A protein surface that sets greasy side chains beside charged ones poses a problem for any binder: nonpolar groups are favorably buried, but charges and backbone amides give up water at a cost unless they find new partners. The site considered here, on a polymerase beta nucleotidyltransferase domain-containing protein from Bacillota, combined aromatic and aliphatic residues, several aspartates and an accessible strand. The binder was a nanobody. All structures were models, and computation rather than measurement decided whether a change strengthened, weakened or preserved binding.

Target sequence: MNTLTKSNKMIVKQIRERMELFESFEQVYLFGSVLNFSTTYNDIDILIIYKEYSSEIGEQFKIIAEELGKVCGSFIDLTALSVEEEKDVVFLKKLKSHYLQMK

Starting nanobody: EVQLQESGGGLVQAGGSLRLSCAASGSISDYKGMGWYRQAPGKQREVVAVIIMGDGINYVDSVKGRFTISRDNAKNTVYLQMNSLKPEDTAVYYCNVSRYFSRAFGEWGKGTLVTVSS

This is the structural model for those sequences.
């Protein structure tokens, strides 16, 4: 039931091969329809948790969306929260374990 | 938080053009994300185009070269120029703006219907 399709397994592999893109961030999660073995998807949902915002972090968000979009052939739907913002909105808890931690 | 009002939808023949507008009730200049999404009957809502902080613009492959997202901060408005429309583009189009890089915490408009006939 939770087995990824061949296409979705390739997406996960492609992201794992480029984790240096996320070096500056505290945590990285994959979530959404790309994790569902029985559905097609139009985008790839990634959650990033960063410590403090800076212009360098903002530029890295743009780089990630562009580079992974090219590699994966899909739109990268990036959700980025600071550690403090995550404490406030509890995004991970709302996902109810339907995510894959990448970092 | 701002309220969003989409306009510009309608019926158009294939090959035609439409320009969608999303007017915000207040300033959106510090918002980290802005985008257009669409939902066709019986399908999930999908991303169409987004503006990412730092002037990054991204499109779903099916609309690249045909659609252009832009914004006018002075008018607190986000636009979607839609050219070379196809029947497959028929959907309700929704605007979203967010103070975070997250759709979950963004403000959504009510949508505007675009129907592209053969």
């Amino acid at each position: 039931m939770n087995t990824l399709t061949k296409s979705n397994k390739m997406i996960v592999k492609q992201i794992r091969e480029r984790m240096e893109l996320f070096e500056s961030f505290e945590q990285v999660y994959l979530f959404g329809s790309v994790l569902n073995f029985s559905t097609t998807y139009n985008d790839i949902d990634i959650l990033i948790i960063y410590k403090e915002y800076s212009s360098e972090i903002g530029e890295q968000f743009k780089i990630i969306a562009e580079e992974l979009g090219k590699v994966c052939g899909s739109f990268i739907d990036l959700t980025a929260l600071s550690v403090e913002e995550e404490k406030d909105v509890v995004f991970l808890k709302k996902l109810k374990s339907h995510y894959l931690q990448m970092k | 938080e701002v309220q969003l009002q989409e306009s510009g939808g309608g019926l158009v023949q294939a090959g035609g053009s439409l320009r969608l507008s999303c007017a915000a009730s207040g300033s959106i200049s510090d918002y980290k994300g802005m985008g257009w999404y669409r939902q066709a009957p019986g399908k999930q809502r999908e991303v169409v185009a987004v503006i990412i902080m730092g002037d990054g613009i991204n499109y779903v492959d099916s609309v690249k070269g045909r659609f252009t997202i832009s914004r006018d901060n002075a008018k607190n408005t986000v636009y979607l120029q839609m050219n070379s429309l196809k029947p497959e583009d028929t959907a309700v189009y929704y605007c979203n703006v967010s103070r975070y890089f997250s759709r979950a915490f963004g403000e959504w408009g009510k949508g505007t219907l675009v129907t592209v006939s053969s």

Residues are numbered sequentially along each chain, not by an antibody scheme. Each candidate carried one substitution and was compared with the template, the best design up to that point.

The first substitution was Phe101→Ser, in the nanobody's CDR3 loop. Phe101 lay against the target's Phe61 and Ala80, and its backbone was hydrogen-bonded to that of Ala80. Judged against the template, the substitution was predicted to diminish binding. The candidate could not be placed with confidence, but serine probably offered too little nonpolar surface to replace the ring.

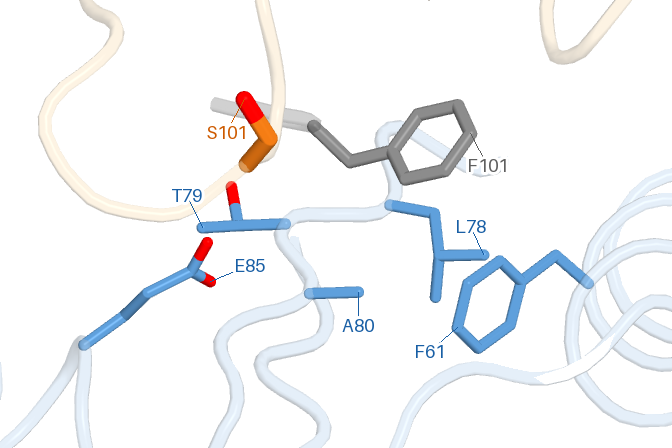
Phe101→Ser laid onto the earlier pose near target Phe61, Thr79 and Ala80, with the old side chain gray, the new one orange and target residues blue. Only one of the repeated predictions is pictured each time, with dashes for its possible hydrogen bonds; a bond that most other predictions lack is treated as absent in the text.

Ser102→Asn altered the next CDR3 residue, which rested on Thr79 of the target strand. The variant's computed affinity came out behind the template's. No reliable pose emerged; a larger side chain may have been hard to fit so close to the strand.

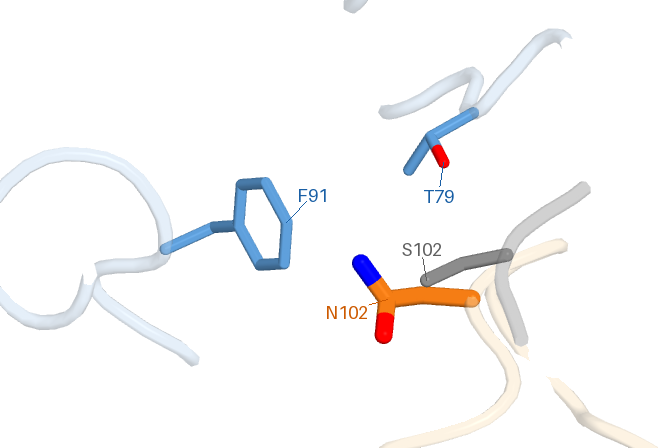
Ser102→Asn beside target Thr79 and Phe91.

Phe105→Tyr added a hydroxyl to a CDR3 ring that touched the target's Val89 and Phe91. This form was expected to grip the target about as tightly as the template, which was retained. Its pose was uncertain, though keeping an aromatic ring plausibly preserved the packing.

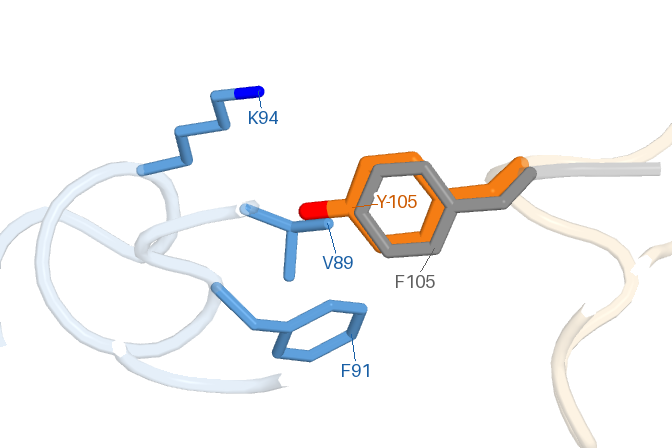
Phe105→Tyr with target Val89, Phe91 and Lys94.

Phe101→Glu put an acid in place of the ring lying on target Phe61 and Ala80. The predicted outcome was a loss of affinity. The model gave no dependable geometry, but a carboxylate would be costly to strip of water among nonpolar neighbors.

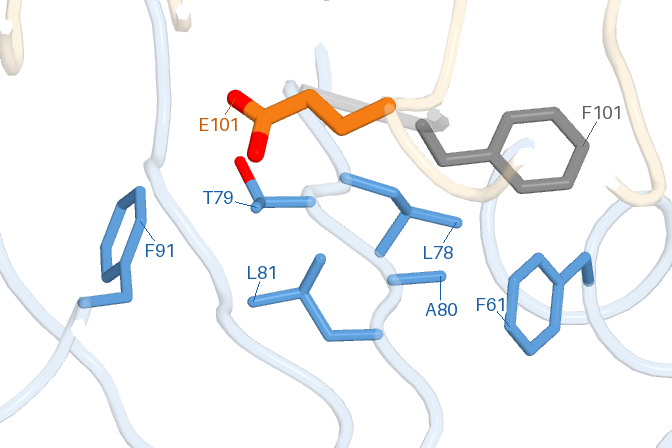
Phe101→Glu among target Phe61, Leu78, Ala80 and Leu81.

Ser102→His introduced an imidazole where serine had met target Thr79. Modelled in complex, the variant was seemingly a weaker binder. Its placement was unresolved, and, as with asparagine, crowding was a reasonable guess.

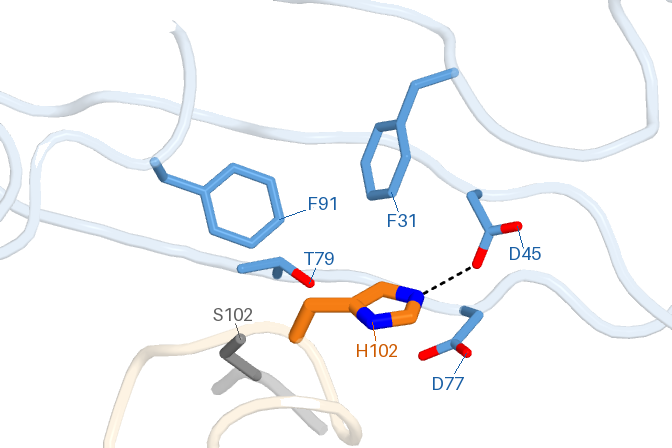
Ser102→His near target Asp77, Thr79 and Phe91.

Tyr59→Phe removed the hydroxyl from a residue in the CDR2 region that only grazed target Phe75. Relative to the template, it conferred essentially no change in predicted binding and was not kept. The pose shifted, Phe59 had no lasting contact, and framework Gln44 came against target Asn42. The hydroxyl apparently mattered little.

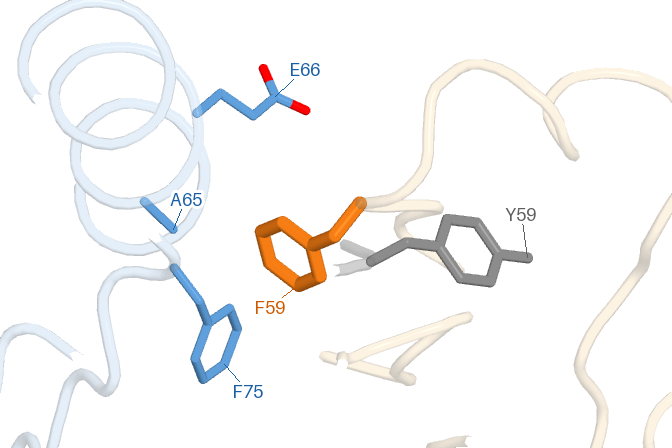
Tyr59→Phe with target Ala65, Glu66 and Phe75.

Ile57→Thr made a CDR2 residue smaller and more polar, at a position with no persistent target contact. The computed affinity came out ahead, and this candidate became the template. Thr57 did not engage the target either, so the contacts left the gain unexplained.

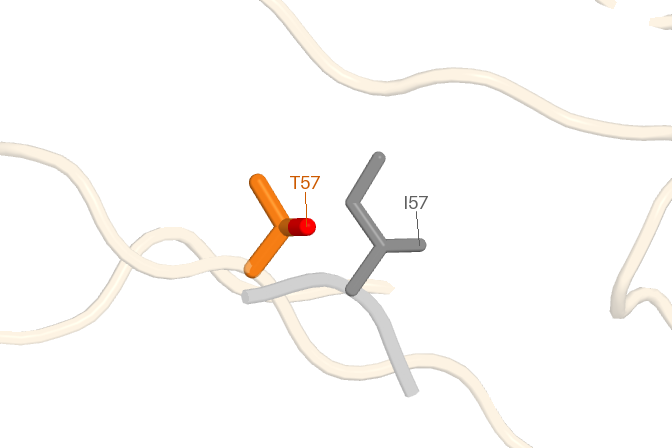
Ile57→Thr, with no target residue near enough to be drawn.

Asn58→Ile replaced a CDR2 amide that leaned on target Phe75. This form was predicted to hold the target about as tightly as the Thr57 template, which stayed in place. Ile58 touched target Ala65 instead, and the binder's Ser102 gained a hydrogen bond to Thr79. One small contact seemed to have been traded for another.

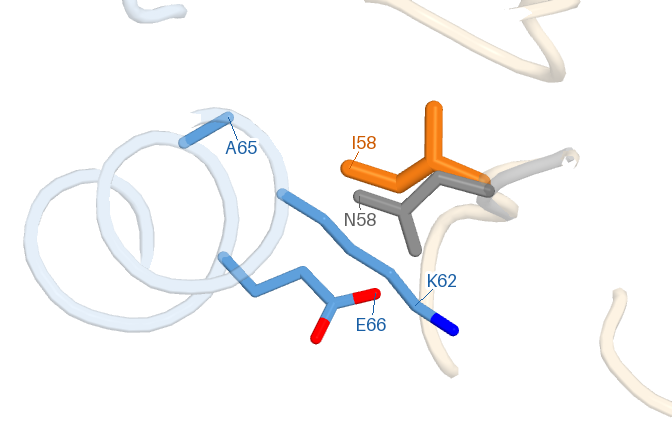
Asn58→Ile near target Lys62, Ala65 and Glu66, with the old binder laid onto the new pose.

Arg103→Leu removed a CDR3 charge that formed salt bridges with target Asp43 and Asp77. The prediction was a loss of affinity. Leu103 found no steady partner, although the binder's Phe101 reached target Tyr53 and its Ser102 hydrogen-bonded to Thr79. Leucine probably gave up the ion pairs without supplying packing of its own.

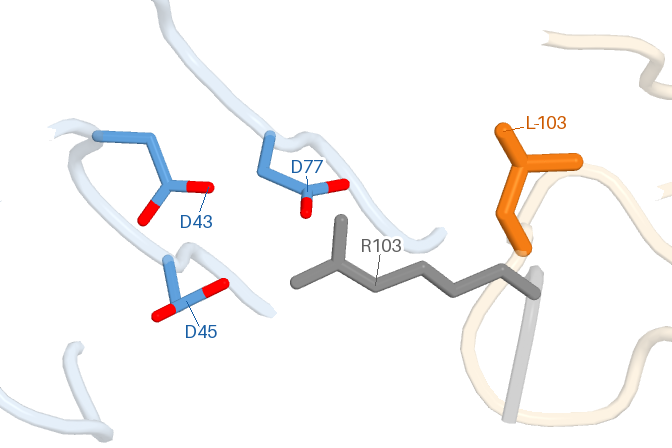
Arg103→Leu facing target Asp43, Asp45 and Asp77.

Ser102→His was then tried on the Thr57 template, where serine still sat against target Thr79. In the modelled complex, this variant appeared a far weaker binder. Again no trustworthy pose was found. The same direction in both backgrounds suggested that position 102 had little room to spare.

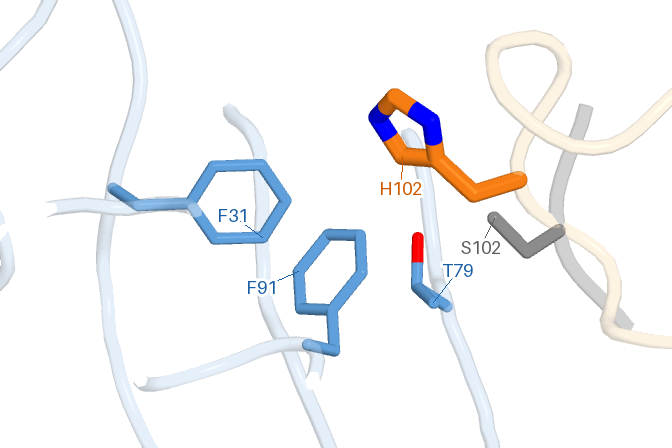
Ser102→His on the Thr57 template, with target Phe31, Thr79 and Phe91.

Asn58→Lys placed a positive charge where asparagine had contacted target Phe75. Compared with the template, it conferred diminished binding in the calculation. The pose was too uncertain to show why. Since isoleucine had been tolerated, lysine's charge or length was a likelier cause than the missing amide.

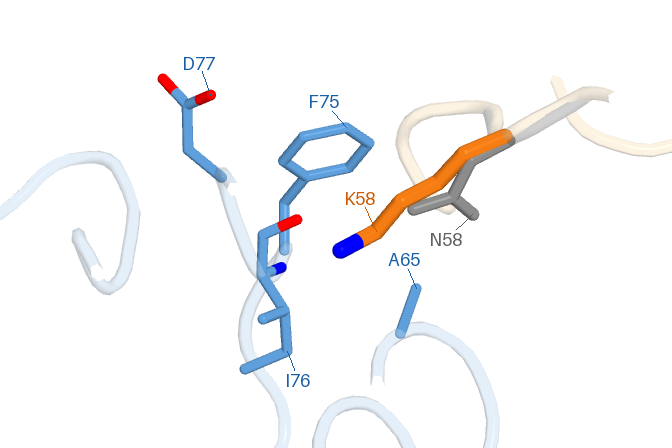
Asn58→Lys laid onto the earlier pose, near target Ala65, Phe75 and Asp77.

Arg103→Phe exchanged the arginine paired with target Asp43 and Asp77 for an aromatic ring. Its predicted affinity came out ahead, and it joined Thr57 in the template. The pose shifted, and Phe103 settled against target Phe61, Ala65, Phe75 and Asp77. The binder's Phe101 gained contact with target Tyr53, Ile57 and Gly58, while its Met53 left Phe61. A broad, flat ring apparently reached a nonpolar patch that leucine had not, more than repaying the lost salt bridges.

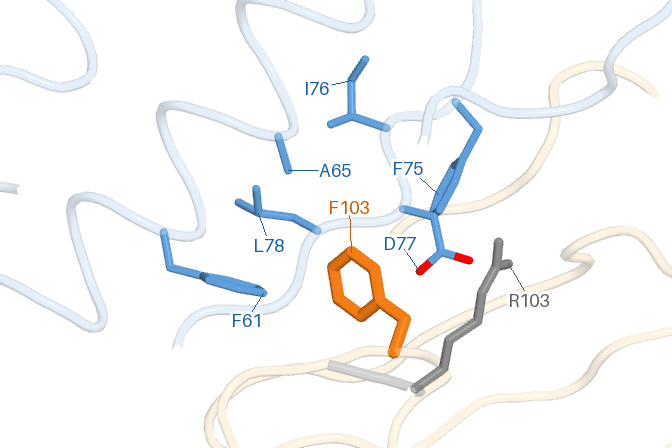
Arg103→Phe among target Phe61, Ala65, Phe75 and Asp77, with the old binder laid onto the new pose.

Met53→Leu changed a CDR2 residue that now only brushed the target's Tyr53. This form was predicted to grip the target far less tightly. Leu53 made the same marginal contact, but the pose moved: the binder's Phe101 lost target Ile57, and its Phe103 lost Phe61 and Ala65. The penalty probably came from disturbing these rings, perhaps because branched leucine fitted differently from flexible methionine.

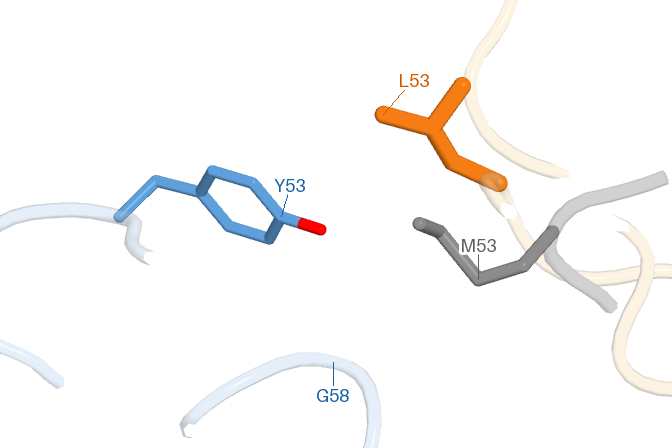
Met53→Leu beside target Tyr53 and Gly58.

Met53→Glu brought a carboxylate to the same light contact with target Tyr53. Here the computed outcome was a gain of affinity, and Glu53 was carried forward. The new residue hydrogen-bonded to that tyrosine. Like methionine, glutamate is unbranched near the backbone, so it may have added a polar interaction without upsetting the packing.

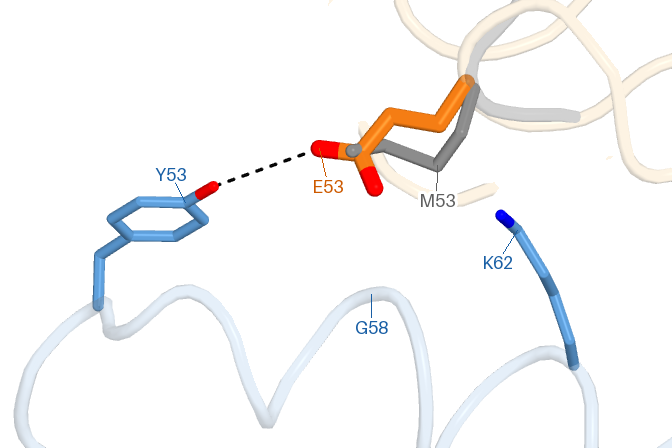
Met53→Glu with target Tyr53, Gly58 and Lys62.

Ala104→Ser added a hydroxyl to a CDR3 residue that scarcely reached target Asp77. Modelled with the target, the variant was seemingly a stronger binder, and it became the template. Ser104 hydrogen-bonded to Asp77, and the backbone of the binder's Phe103 now bonded to that of target Leu78. A small donor probably satisfied the carboxylate while letting the loop lie close to the strand.

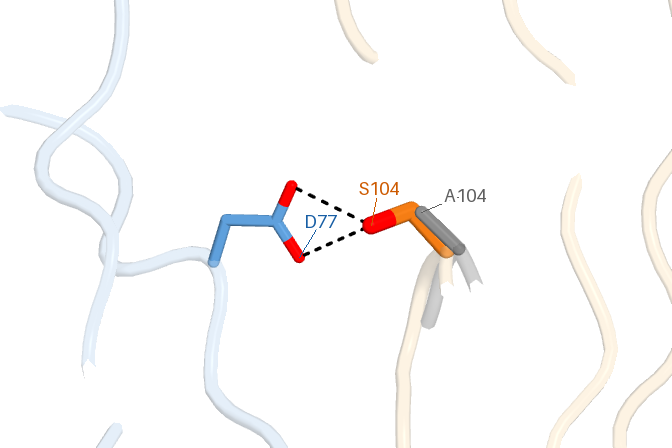
Ala104→Ser next to target Asp77.

Phe101→Ile substituted a branched aliphatic group for the ring, which by then covered target Tyr53, Ile57, Gly58 and Phe61. Judged against the template, it was predicted to weaken binding. Ile101 kept Tyr53, Phe61 and the backbone bond to Ala80, and also packed against Ala80, but lost the target's Ile57 and Gly58. Gains elsewhere, between the binder's Glu53 and target Tyr53 and between its Phe103 and target Leu78, did not compensate. Taken with serine and glutamate, this suggested that the position needed the ring's reach as well as its nonpolar character.

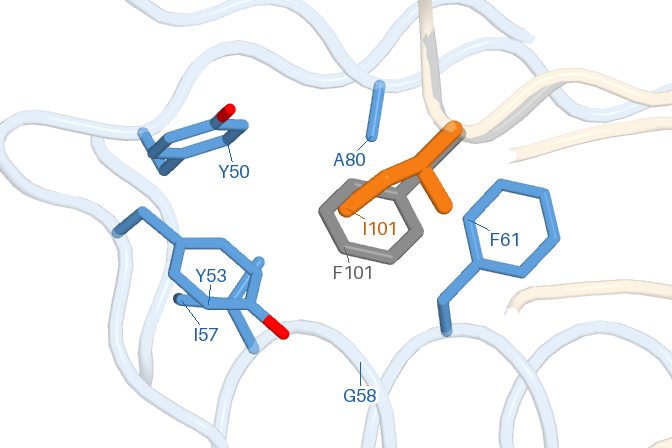
Phe101→Ile among target Tyr53, Ile57, Gly58, Phe61 and Ala80.

Ser104→Lys put a long cation in place of the hydroxyl bonded to target Asp77. The variant's computed affinity fell far behind the template's. Lys104 did form salt bridges with Asp45 and Asp77, and the binder's Asn58 and Phe101 picked up contacts with target Phe75 and Ala80, respectively. However, its Phe103 lost Ala65 and the backbone bond to Leu78, and its Phe105 lost Thr79. Accommodating lysine probably pried the loop from the strand, costing more than the ion pairs returned.

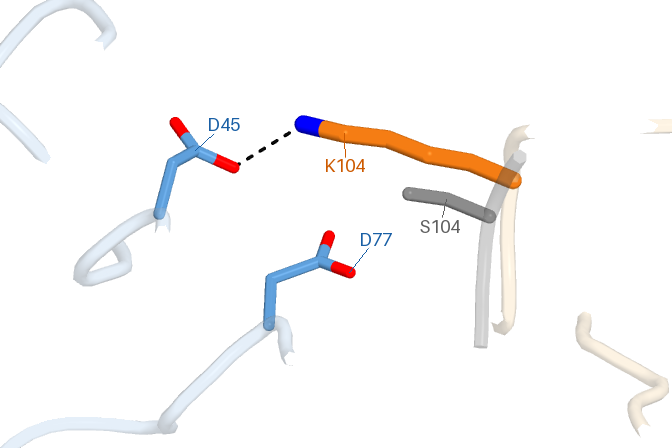
Ser104→Lys with target Asp45 and Asp77.

The best design overall carried Met53→Glu, Ile57→Thr, Arg103→Phe and Ala104→Ser. It was predicted to bind far better than the starting nanobody, and its interface was modelled with confidence.

Final nanobody: EVQLQESGGGLVQAGGSLRLSCAASGSISDYKGMGWYRQAPGKQREVVAVIIEGDGTNYVDSVKGRFTISRDNAKNTVYLQMNSLKPEDTAVYYCNVSRYFSFSFGEWGKGTLVTVSS

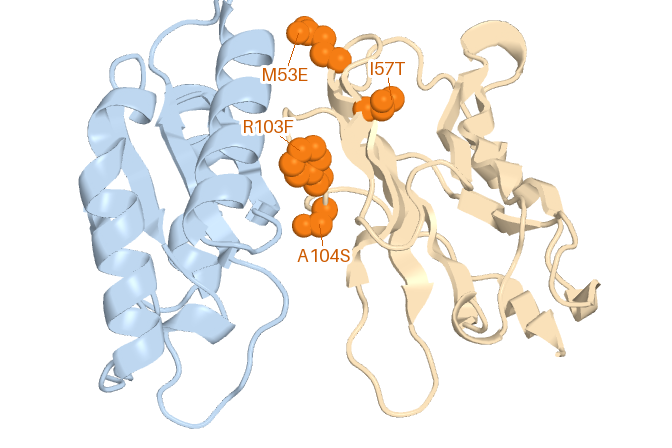
The final complex, with the target pale blue, the binder pale orange and the side chains changed from the start shown as orange spheres.

The predictions favored a CDR3 lying along the target strand, with backbone hydrogen bonds from binder positions 101 and 103 to Ala80 and Leu78. Both positions did best as phenylalanine, 101 covering target Tyr53, Ile57, Gly58 and Phe61, and 103 covering Phe61, Ala65 and Phe75. Serine was favored at 102 and 104, hydrogen-bonding to target Thr79 and Asp77. The binder's Tyr100, never varied, lay on Leu81, Glu85 and Val89, while its Phe105 met Thr79, Val89 and Phe91 and could be exchanged for tyrosine with little predicted effect.

Around this core, the binder's Val47 and Val50 touched target Phe75, its Ile52 touched Phe61 and Lys62, and its Gln44 hydrogen-bonded to Asn42. Glutamate was preferred at binder position 53, although its bond to target Tyr53 was not constant and the final model showed a backbone hydrogen bond with Lys62 instead. Threonine was preferred at binder position 57 for no visible reason.

The predictions argued against serine, glutamate or isoleucine at 101, larger side chains at 102, leucine at 53 or 103, and lysine at 58 or 104. Despite the target's aspartates, they favored aromatic packing and small hydrogen-bonding side chains over salt bridges.